Scientist: A tyrosine sits at the very end of our target, the C-type lectin domain of guinea pig eosinophil granule major basic protein 1. The target sequence is: WVCQRCYRGNLASIHSFAFNYQVQCTSAGLNVAQVWIGGQLRGKGRCRRFVWVDRTVWNFAYWARGQPWGGRQRGRCVTLCARGGHWRRSHCGKRRPFVCTY

The starting minibinder, 87 residues long, is: MEELSEEEIEEKIKEVLEEIEKEAKKIGKFPKKVSKDGNITFVIPLNEEHKEKLRKLFRKLRRLKKKSKKYGENPQVIVFFYDDDDN

Structure prediction before any mutation:
Amino acid sequence: WVCQRCYRGNLASIHSFAFNYQVQCTSAGLNVAQVWIGGQLRGKGRCRRFVWVDRTVWNFAYWARGQPWGGRQRGRCVTLCARGGHWRRSHCGKRRPFVCTY
Amino acid sequence: MEELSEEEIEEKIKEVLEEIEKEAKKIGKFPKKVSKDGNITFVIPLNEEHKEKLRKLFRKLRRLKKKSKKYGENPQVIVFFYDDDDN
Repeated sequence: WVCQRCYRGNLASIHSFAFNYQVQCTSAGLNVAQVWIGGQLRGKGRCRRFVWVDRTVWNFAYWARGQPWGGRQRGRCVTLCARGGHWRRSHCGKRRPFVCTY
Repeated sequence: MEELSEEEIEEKIKEVLEEIEKEAKKIGKFPKKVSKDGNITFVIPLNEEHKEKLRKLFRKLRRLKKKSKKYGENPQVIVFFYDDDDN
């Protein structure tokens, strides 16, 4: 399914604003609104946490206003929005462009 | 028996990257390659006809990067995959 189409690679993890900006700018150049990145919500209830699927440390986030928590739960996968570089949760089955690292 | 030197591994990585670029250029109406500050970026349209060849090339790239002292973690190869069905 969509979040794991990286042909032996992983969806990208993001650990700095600089790399976040590079992904944002490339996405904007492709004229796409949102791209999948490698963040995934795991666990249940109050034990839910985000991880990077490449198993690197979750040490940076750039969530959009009202994300990732709020009154509306929006799936277990994470998009990066081209218009601000901010992240949103989204249902993992949606078809979108995606970013892999190798 | 066949221990590759770091220089041989680096040369093989460059060859694989060239093959990936060549294959990507066959697929899309507007294939792109962008190099940034040590990271290598490809933009590759999704295409079922070329899927298996690209998969094999990325598998080889990953294997070679695991062997390399220089390329193991940096520079990263960043690939944007997108659907070009909106022709």

Colleague: Every structure and binding effect here is computed, not measured. That tyrosine, Tyr102, joins the target's Cys100 and Phe98 in backbone hydrogen bonds with the binder's third strand. The binder's second helix lies against target Tyr7 and Arg8.

Scientist: Binder loop residue Leu46 touches target Phe98, and helix residue Arg55 touches target Tyr7 near Arg8. How would you describe the impact of Leu46→Phe + Arg55→His?

Colleague: Negative, most likely. His55 touches target Tyr7 and Arg8, while Phe46 leaves target Phe98 for Val2. Losing that packing may outweigh any relief of charge repulsion. The starting design remains the parent, our best so far.

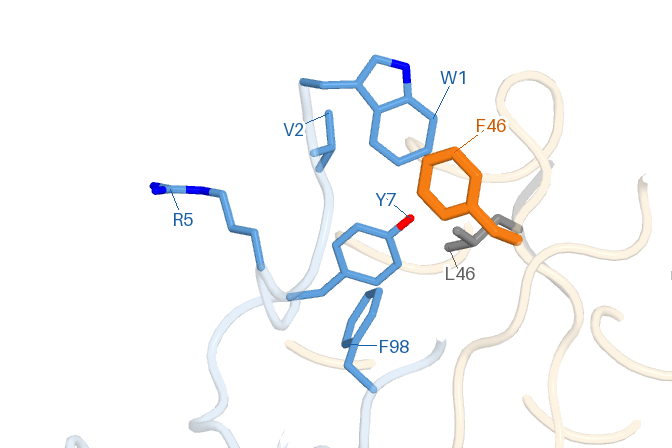
Leu46→Phe, with the old side chain gray, the new one orange, and target residues including Val2 and Phe98 blue. These views use one predicted model apiece and draw its polar contacts as dashes; only those that persist from model to model count as bonds in the text.

Scientist: On the binder's helix, Lys51 meets target Tyr7 and Arg59 meets target Arg8. Would Lys51→Glu + Arg59→Asp help or hurt?

Colleague: Neither, really, in the prediction, so the parent stays. Asp59 forms a salt bridge with target Arg8, but binder Arg62 now sits near that same positive charge, possibly offsetting the gain.

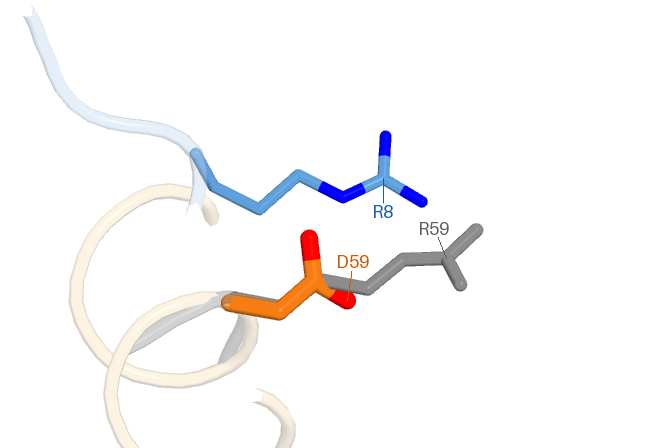
Arg59→Asp beside target Arg8.

Scientist: Binder Phe58 touches target Tyr7 and Tyr102, Lys65 hydrogen-bonds to the latter's backbone, and Asp83 pairs with target Arg95. Can Phe58→Ile + Lys65→Leu + Asp83→Glu out-bind the parent?

Colleague: No, it is predicted to fall far short. Glu83 keeps the salt bridge, but Ile58 loses target Tyr7 and Leu65 makes no lasting contact. A looser helix is plausible, though no mutation is isolated.

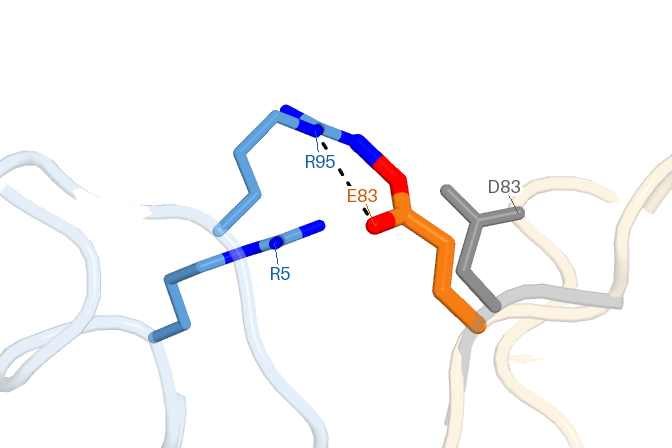
Asp83→Glu with target Arg5 and Arg95.

Scientist: Binder strand residue Ile78 rests on target Phe19. Changing it alongside Phe58 and Asp83, does Phe58→Trp + Ile78→Ser + Asp83→Pro make a better or a worse binder?

Colleague: A far worse one, computationally, with no reliable placement on the target. Added bulk, lost hydrophobic surface or a constrained backbone could each contribute.

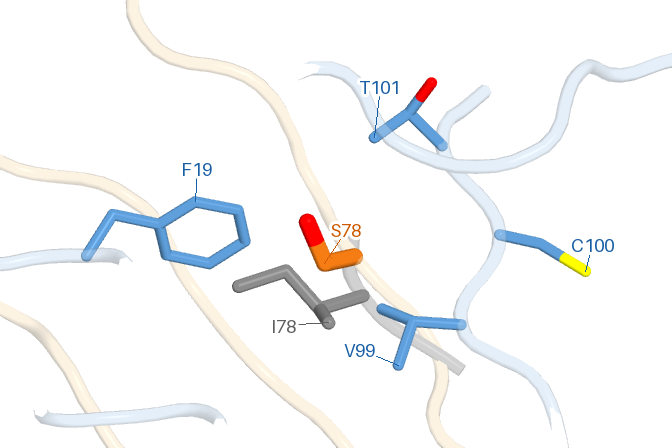
Ile78→Ser with target Phe19, Val99 and Thr101.

Scientist: Binder Lys33 has no stable target contact, unlike Lys65 and Asp83. What is the impact of Lys33→Glu + Lys65→Leu + Asp83→Tyr?

Colleague: Negligible, most likely, and the parent stays. Tyr83 lies against target Arg95 and Arg96, and binder Glu52 pairs with target Arg8, perhaps compensating as several helix contacts with target Tyr7 disappear. Leu65 again lets go, so the lysine's bond looks dispensable.

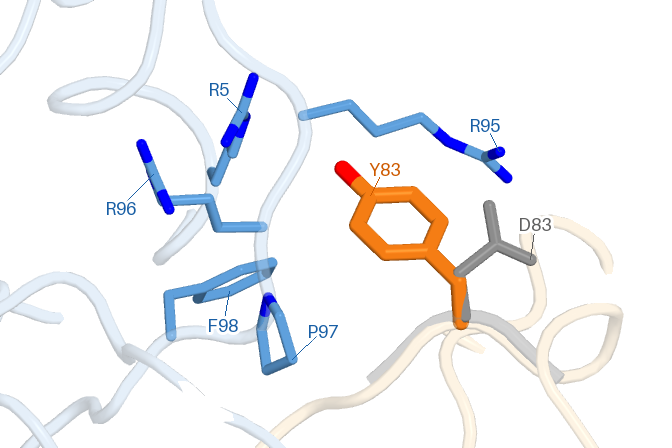
Asp83→Tyr with target Arg95, Arg96 and Pro97.

Scientist: Binder Asp37 grazes target Gln22, Arg59 adjoins target Arg8, and Leu61 touches target Tyr102. Would Asp37→Ser + Arg59→Glu + Leu61→Ser help or hurt?

Colleague: Hurt badly, by prediction, leaving no dependable complex to inspect. An acid at binder position 59 is tolerated in round two, so I tentatively suspect the loss of Leu61's hydrophobic packing.

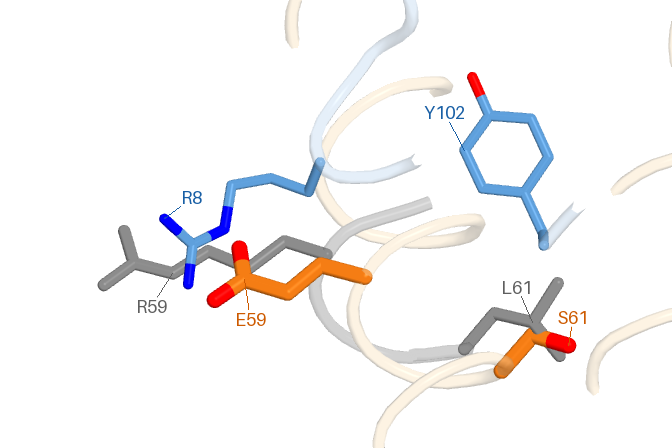
Arg59→Glu + Leu61→Ser with target Arg8 and Tyr102.

Scientist: Binder Arg55 and Arg59 both sit near target Arg8, and Asp83 pairs with target Arg95. Can Arg55→Glu + Arg59→Asp + Asp83→Ser out-bind the parent?

Colleague: Yes, it is predicted to, and it becomes the parent. Glu55 touches target Tyr7 and Asp59 touches target Arg8. Ser83 disengages, while binder Asp86 settles against target Arg96 and Pro97. Replacing two positive charges with acids probably suits this arginine-rich surface.

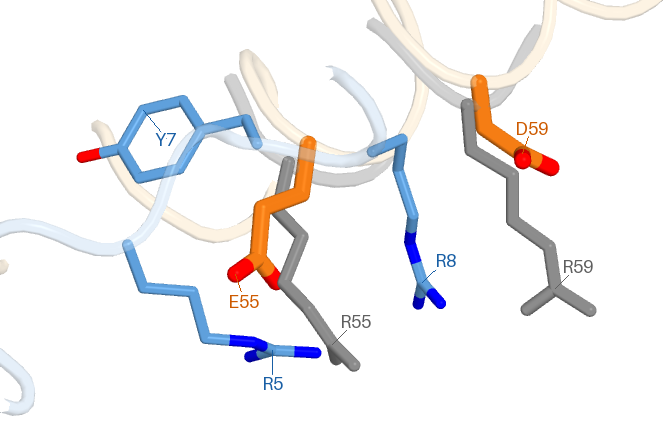
Arg55→Glu + Arg59→Asp with target Arg5, Tyr7 and Arg8.

Scientist: Binder Pro31 has no steady partner, while Phe80, on the third strand, contacts target Val23, Thr26, Leu30 and Val99. Is Pro31→Lys + Phe80→Leu a better or a worse binder?

Colleague: A better one, as modelled, and both mutations carry forward. Lys31 hydrogen-bonds to the backbone of target Gly29, and Leu80 nestles among target Thr26, Leu30, Val35, Pro97 and Phe98. Binder Thr41 and Tyr82 also reach the target's helix, suggesting that leucine permits closer seating, though Lys31 may share the credit.

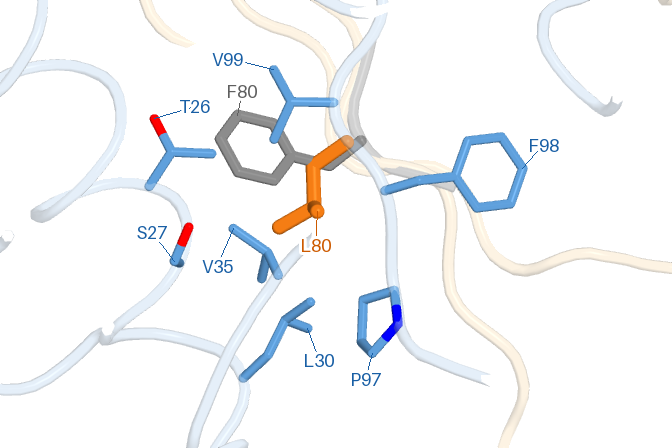
Phe80→Leu with target Thr26, Leu30, Val35 and Pro97.

Scientist: Binder Leu46 touches target Phe98, Glu55 touches target Tyr7, and Asp59 now forms a salt bridge with target Arg8. How would you describe Leu46→Phe + Glu55→His + Asp59→Arg?

Colleague: Strongly negative, most likely. Phe46 shifts to target Tyr7. His55 hydrogen-bonds to target Arg8, but Arg59 puts a like charge beside it. Repulsion and displaced loop packing may both matter.

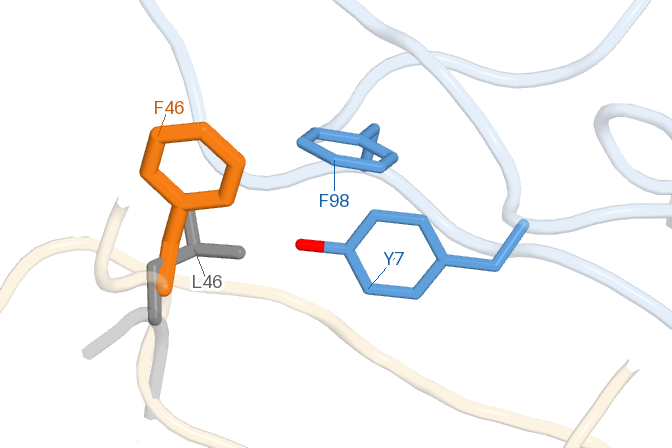
Leu46→Phe with target Tyr7 and Phe98.

Scientist: Binder Asp59 pairs with target Arg8, which binder Arg62 only brushes, and Leu80 occupies the hydrophobic patch around target Leu30. Would Asp59→Arg + Arg62→Lys + Leu80→Phe help or hurt?

Colleague: Hurt, the prediction says. Lys62 bonds to target Arg8's backbone, but the salt bridge goes. Phe80 resumes its earlier contacts, and binder Lys31 and Thr41 lose theirs, so charge and fit probably both suffer.

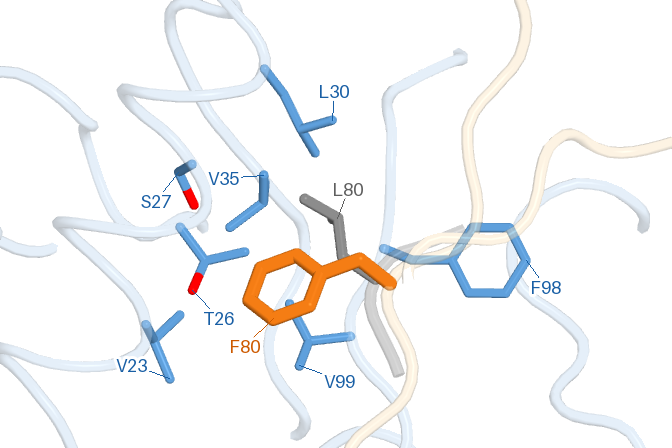
Leu80→Phe with target Val23, Thr26, Leu30 and Val99.

Scientist: Binder Lys51 and Glu55 both touch target Tyr7. With Leu80 changed again, can Lys51→Glu + Glu55→His + Leu80→Phe out-bind the parent?

Colleague: No, its predicted binding falls short. His55 keeps target Tyr7, while Glu51 disengages. Binder Lys31, Thr41 and Tyr82 lose their hold on the target's helix, again suggesting that Phe80 props the surfaces apart.

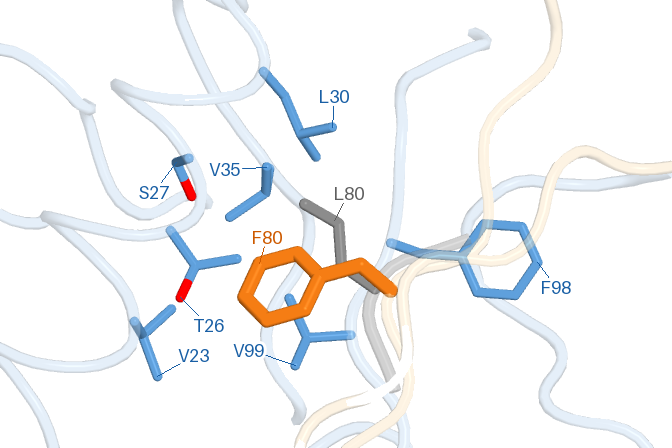
Leu80→Phe amid target Thr26, Leu30 and Val35.

Scientist: Along the binder's third strand, Ile78 touches target Phe19, Phe81 touches target Tyr7, Phe98 and Cys100, and Tyr82 touches target Leu30 and Pro97. Is Ile78→Leu + Phe81→Tyr + Tyr82→Glu better or worse?

Colleague: Far worse, as computed. Leu78 bonds to target Cys100's backbone, Tyr81 moves to target Val32 and Pro97, and Glu82 pairs with target Arg95. Binder Val77 loses its backbone bond, so the strand appears to slip out of register.

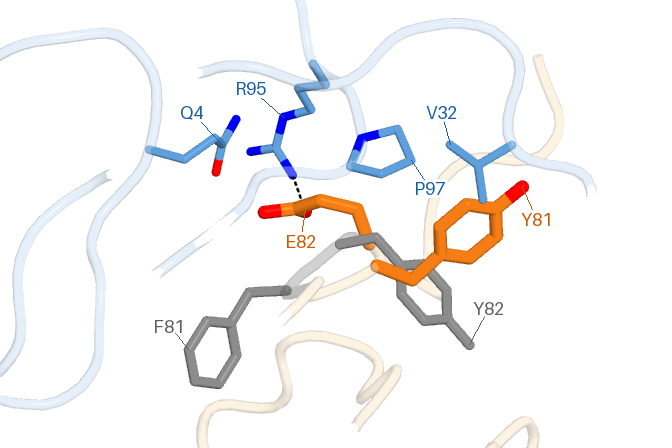
Phe81→Tyr + Tyr82→Glu near target Val32, Arg95 and Pro97, with the old binder overlaid on the new pose.

Scientist: Binder Phe58 and Phe81 share target Tyr7, and Asp86 touches target Arg96 and Pro97. What impact does Phe58→Asp + Phe81→Ile + Asp86→Gly have?

Colleague: A very negative one, most likely. No trustworthy arrangement emerges, so contacts cannot explain it, but removing two aromatic rings could strip away much of the hydrophobic interface.

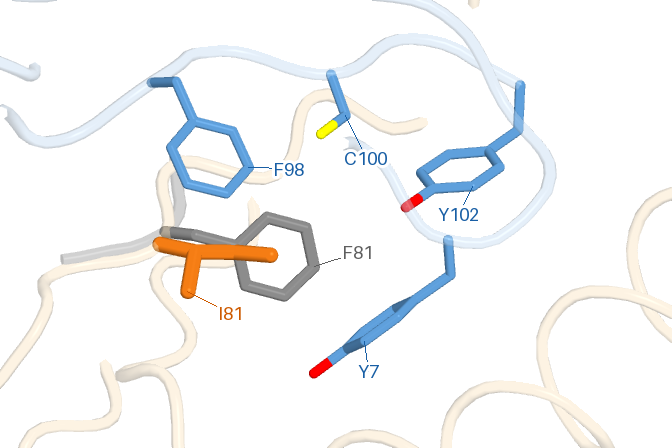
Phe81→Ile with target Tyr7, Phe98, Cys100 and Tyr102.

Scientist: Binder Val77 shares a backbone bond with target Tyr102, while Leu80 and Phe81 both touch target Phe98. Would Val77→Leu + Leu80→Asn + Phe81→Val help or hurt?

Colleague: Hurt greatly, in the model. Leu77 loses that bond, Asn80 retains only target Leu30, and Val81 keeps its backbone bond but loses target Cys100. A polar amide probably suits the hydrophobic patch poorly, though all three mutations shed contacts.

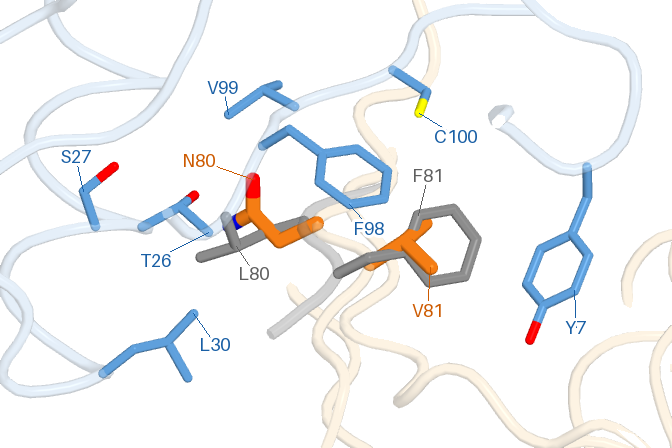
Leu80→Asn + Phe81→Val with target Tyr7, Leu30, Phe98 and Cys100.

Scientist: Binder Leu46 rests on target Phe98, and Gln76 skims target Phe19 and Tyr102. Can Leu46→Ile + Gln76→Phe out-bind the parent?

Colleague: No, it is expected to fall short. Ile46 keeps target Phe98, and Phe76 adds a backbone bond with target Tyr102. These contacts do not explain the decline.

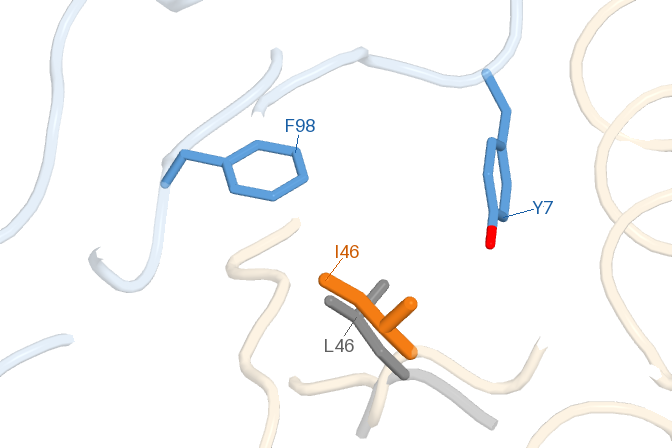
Leu46→Ile with target Tyr7 and Phe98.

Scientist: Binder Leu46 still meets target Phe98, while Lys65 and Val77 meet target Tyr102. Does Leu46→Glu + Lys65→Val + Val77→Ile make a better or a worse binder?

Colleague: A better one, by prediction, and the new parent. Glu46 keeps target Phe98 and, along with binder Glu48, forms salt bridges to target Arg5. Ile77 keeps the backbone bond and adds packing against target Tyr102. These gains seem to outweigh Val65 disengaging and the helix losing some contacts with target Tyr7 and Arg8.

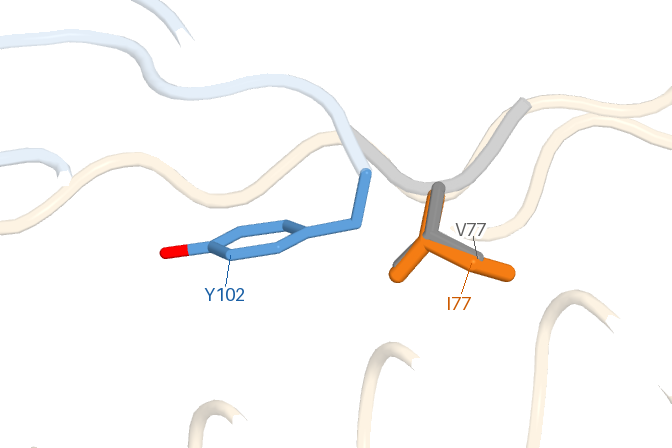
Val77→Ile beside target Tyr102.

Scientist: Binder Val43 and Leu80 both touch target Leu30, and Arg62 now touches target Tyr102. How would you describe the impact of Val43→His + Arg62→Trp + Leu80→Val?

Colleague: Strongly negative, most likely. His43 bonds to target Thr26's backbone and Trp62 keeps target Tyr102, but Val80 misses target Val35 and Pro97, and binder Glu48 loses its salt bridge. The hydrophobic patch may be left underfilled, with too polar a neighbour.

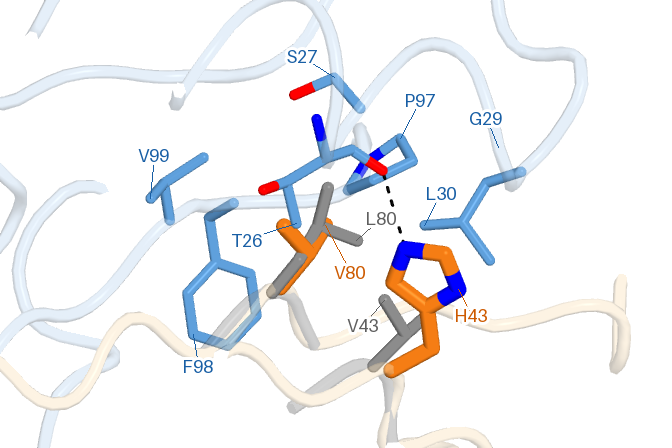
Leu80→Val + Val43→His with target Thr26, Gly29, Leu30 and Pro97.

Scientist: Binder Lys56 lies against target Arg8, Leu80 fills that patch, and Asn87 grazes target Val32. Would Lys56→Arg + Leu80→Met + Asn87→Asp help or hurt?

Colleague: Neither, really, as predicted, so the parent stays. Arg56 preserves the like-charge contact, Asp87 only brushes target Arg95, and binder Glu48 loses its salt bridge. Met80 reaches target Thr26, Ser27, Leu30, Val35 and Val99, so a flexible hydrophobic chain seems acceptable.

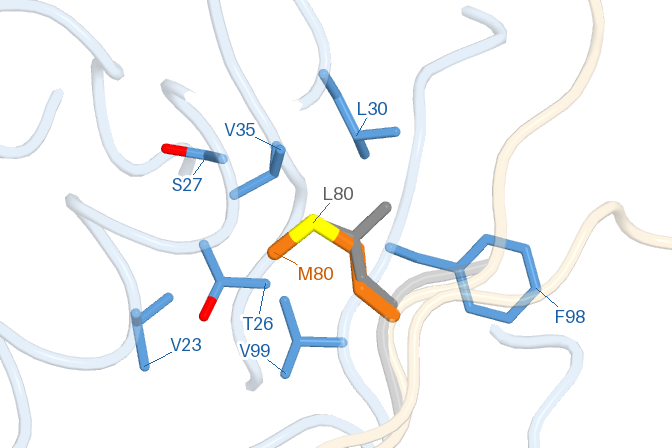
Leu80→Met with target Thr26, Ser27, Leu30, Val35 and Val99.

Scientist: Binder Lys56 still adjoins target Arg8, and Tyr82 covers target Leu30 and Pro97. Can Lys56→Asp + Tyr82→Gly out-bind the parent?

Colleague: No, it falls short in the prediction. Asp56 gains a salt bridge with target Arg8, but Gly82 hardly reaches the target, and binder Asp86 loses target Arg96 and Pro97. The lost packing probably costs more than the charge pair returns.

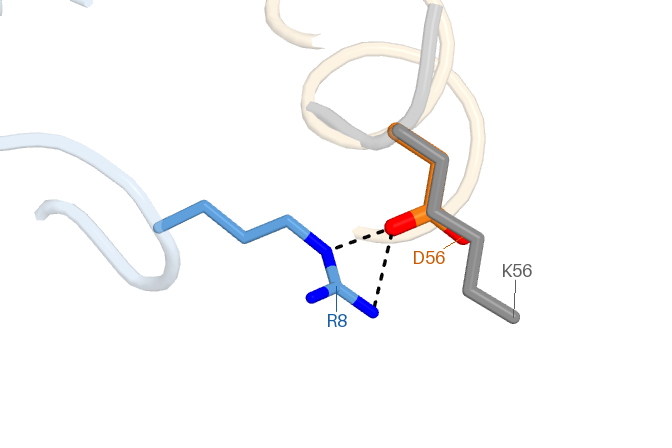
Lys56→Asp beside target Arg8.

Scientist: Which design comes out best overall?

Colleague: The parent from round sixteen, predicted to bind far better than the start. It carries Pro31→Lys + Leu46→Glu + Arg55→Glu + Arg59→Asp + Lys65→Val + Val77→Ile + Phe80→Leu + Asp83→Ser, and its sequence is: MEELSEEEIEEKIKEVLEEIEKEAKKIGKFKKKVSKDGNITFVIPENEEHKEKLEKLFDKLRRLVKKSKKYGENPQIIVLFYSDDDN

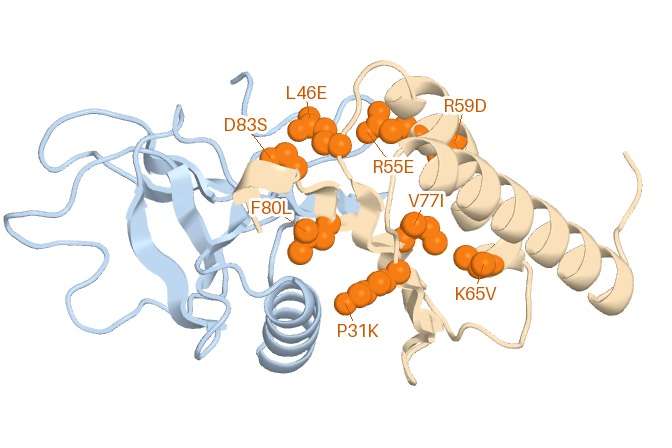
The whole final complex, with the target pale blue, the binder pale orange and side chains that differ from the start as orange spheres.

Scientist: So what does this target want from a binder?

Colleague: The predictions favor a strand held in register, with binder positions 77, 79 and 81 making backbone bonds to target Tyr102, Cys100 and Phe98. Its side chains are hydrophobic or aromatic: Ile77, Ile78, Val79, Phe81 and Tyr82, with leucine or methionine at 80 against target Leu30. Binder Val43 and Phe58 flank this core. Around it, the predictions favor acids at binder positions 46, 48, 55 and 59, on the side facing target Arg5, Tyr7 and Arg8. Binder positions 65 and 83 appear more forgiving.

They disfavor designs with phenylalanine, valine or asparagine at binder position 80, phenylalanine at 46, arginine restored at 59, or the rings removed from 58, 81 or 82. Because the mutations come in groups, these individual preferences are inferences, but a new salt bridge does not appear to repay losing the strand's packing or register.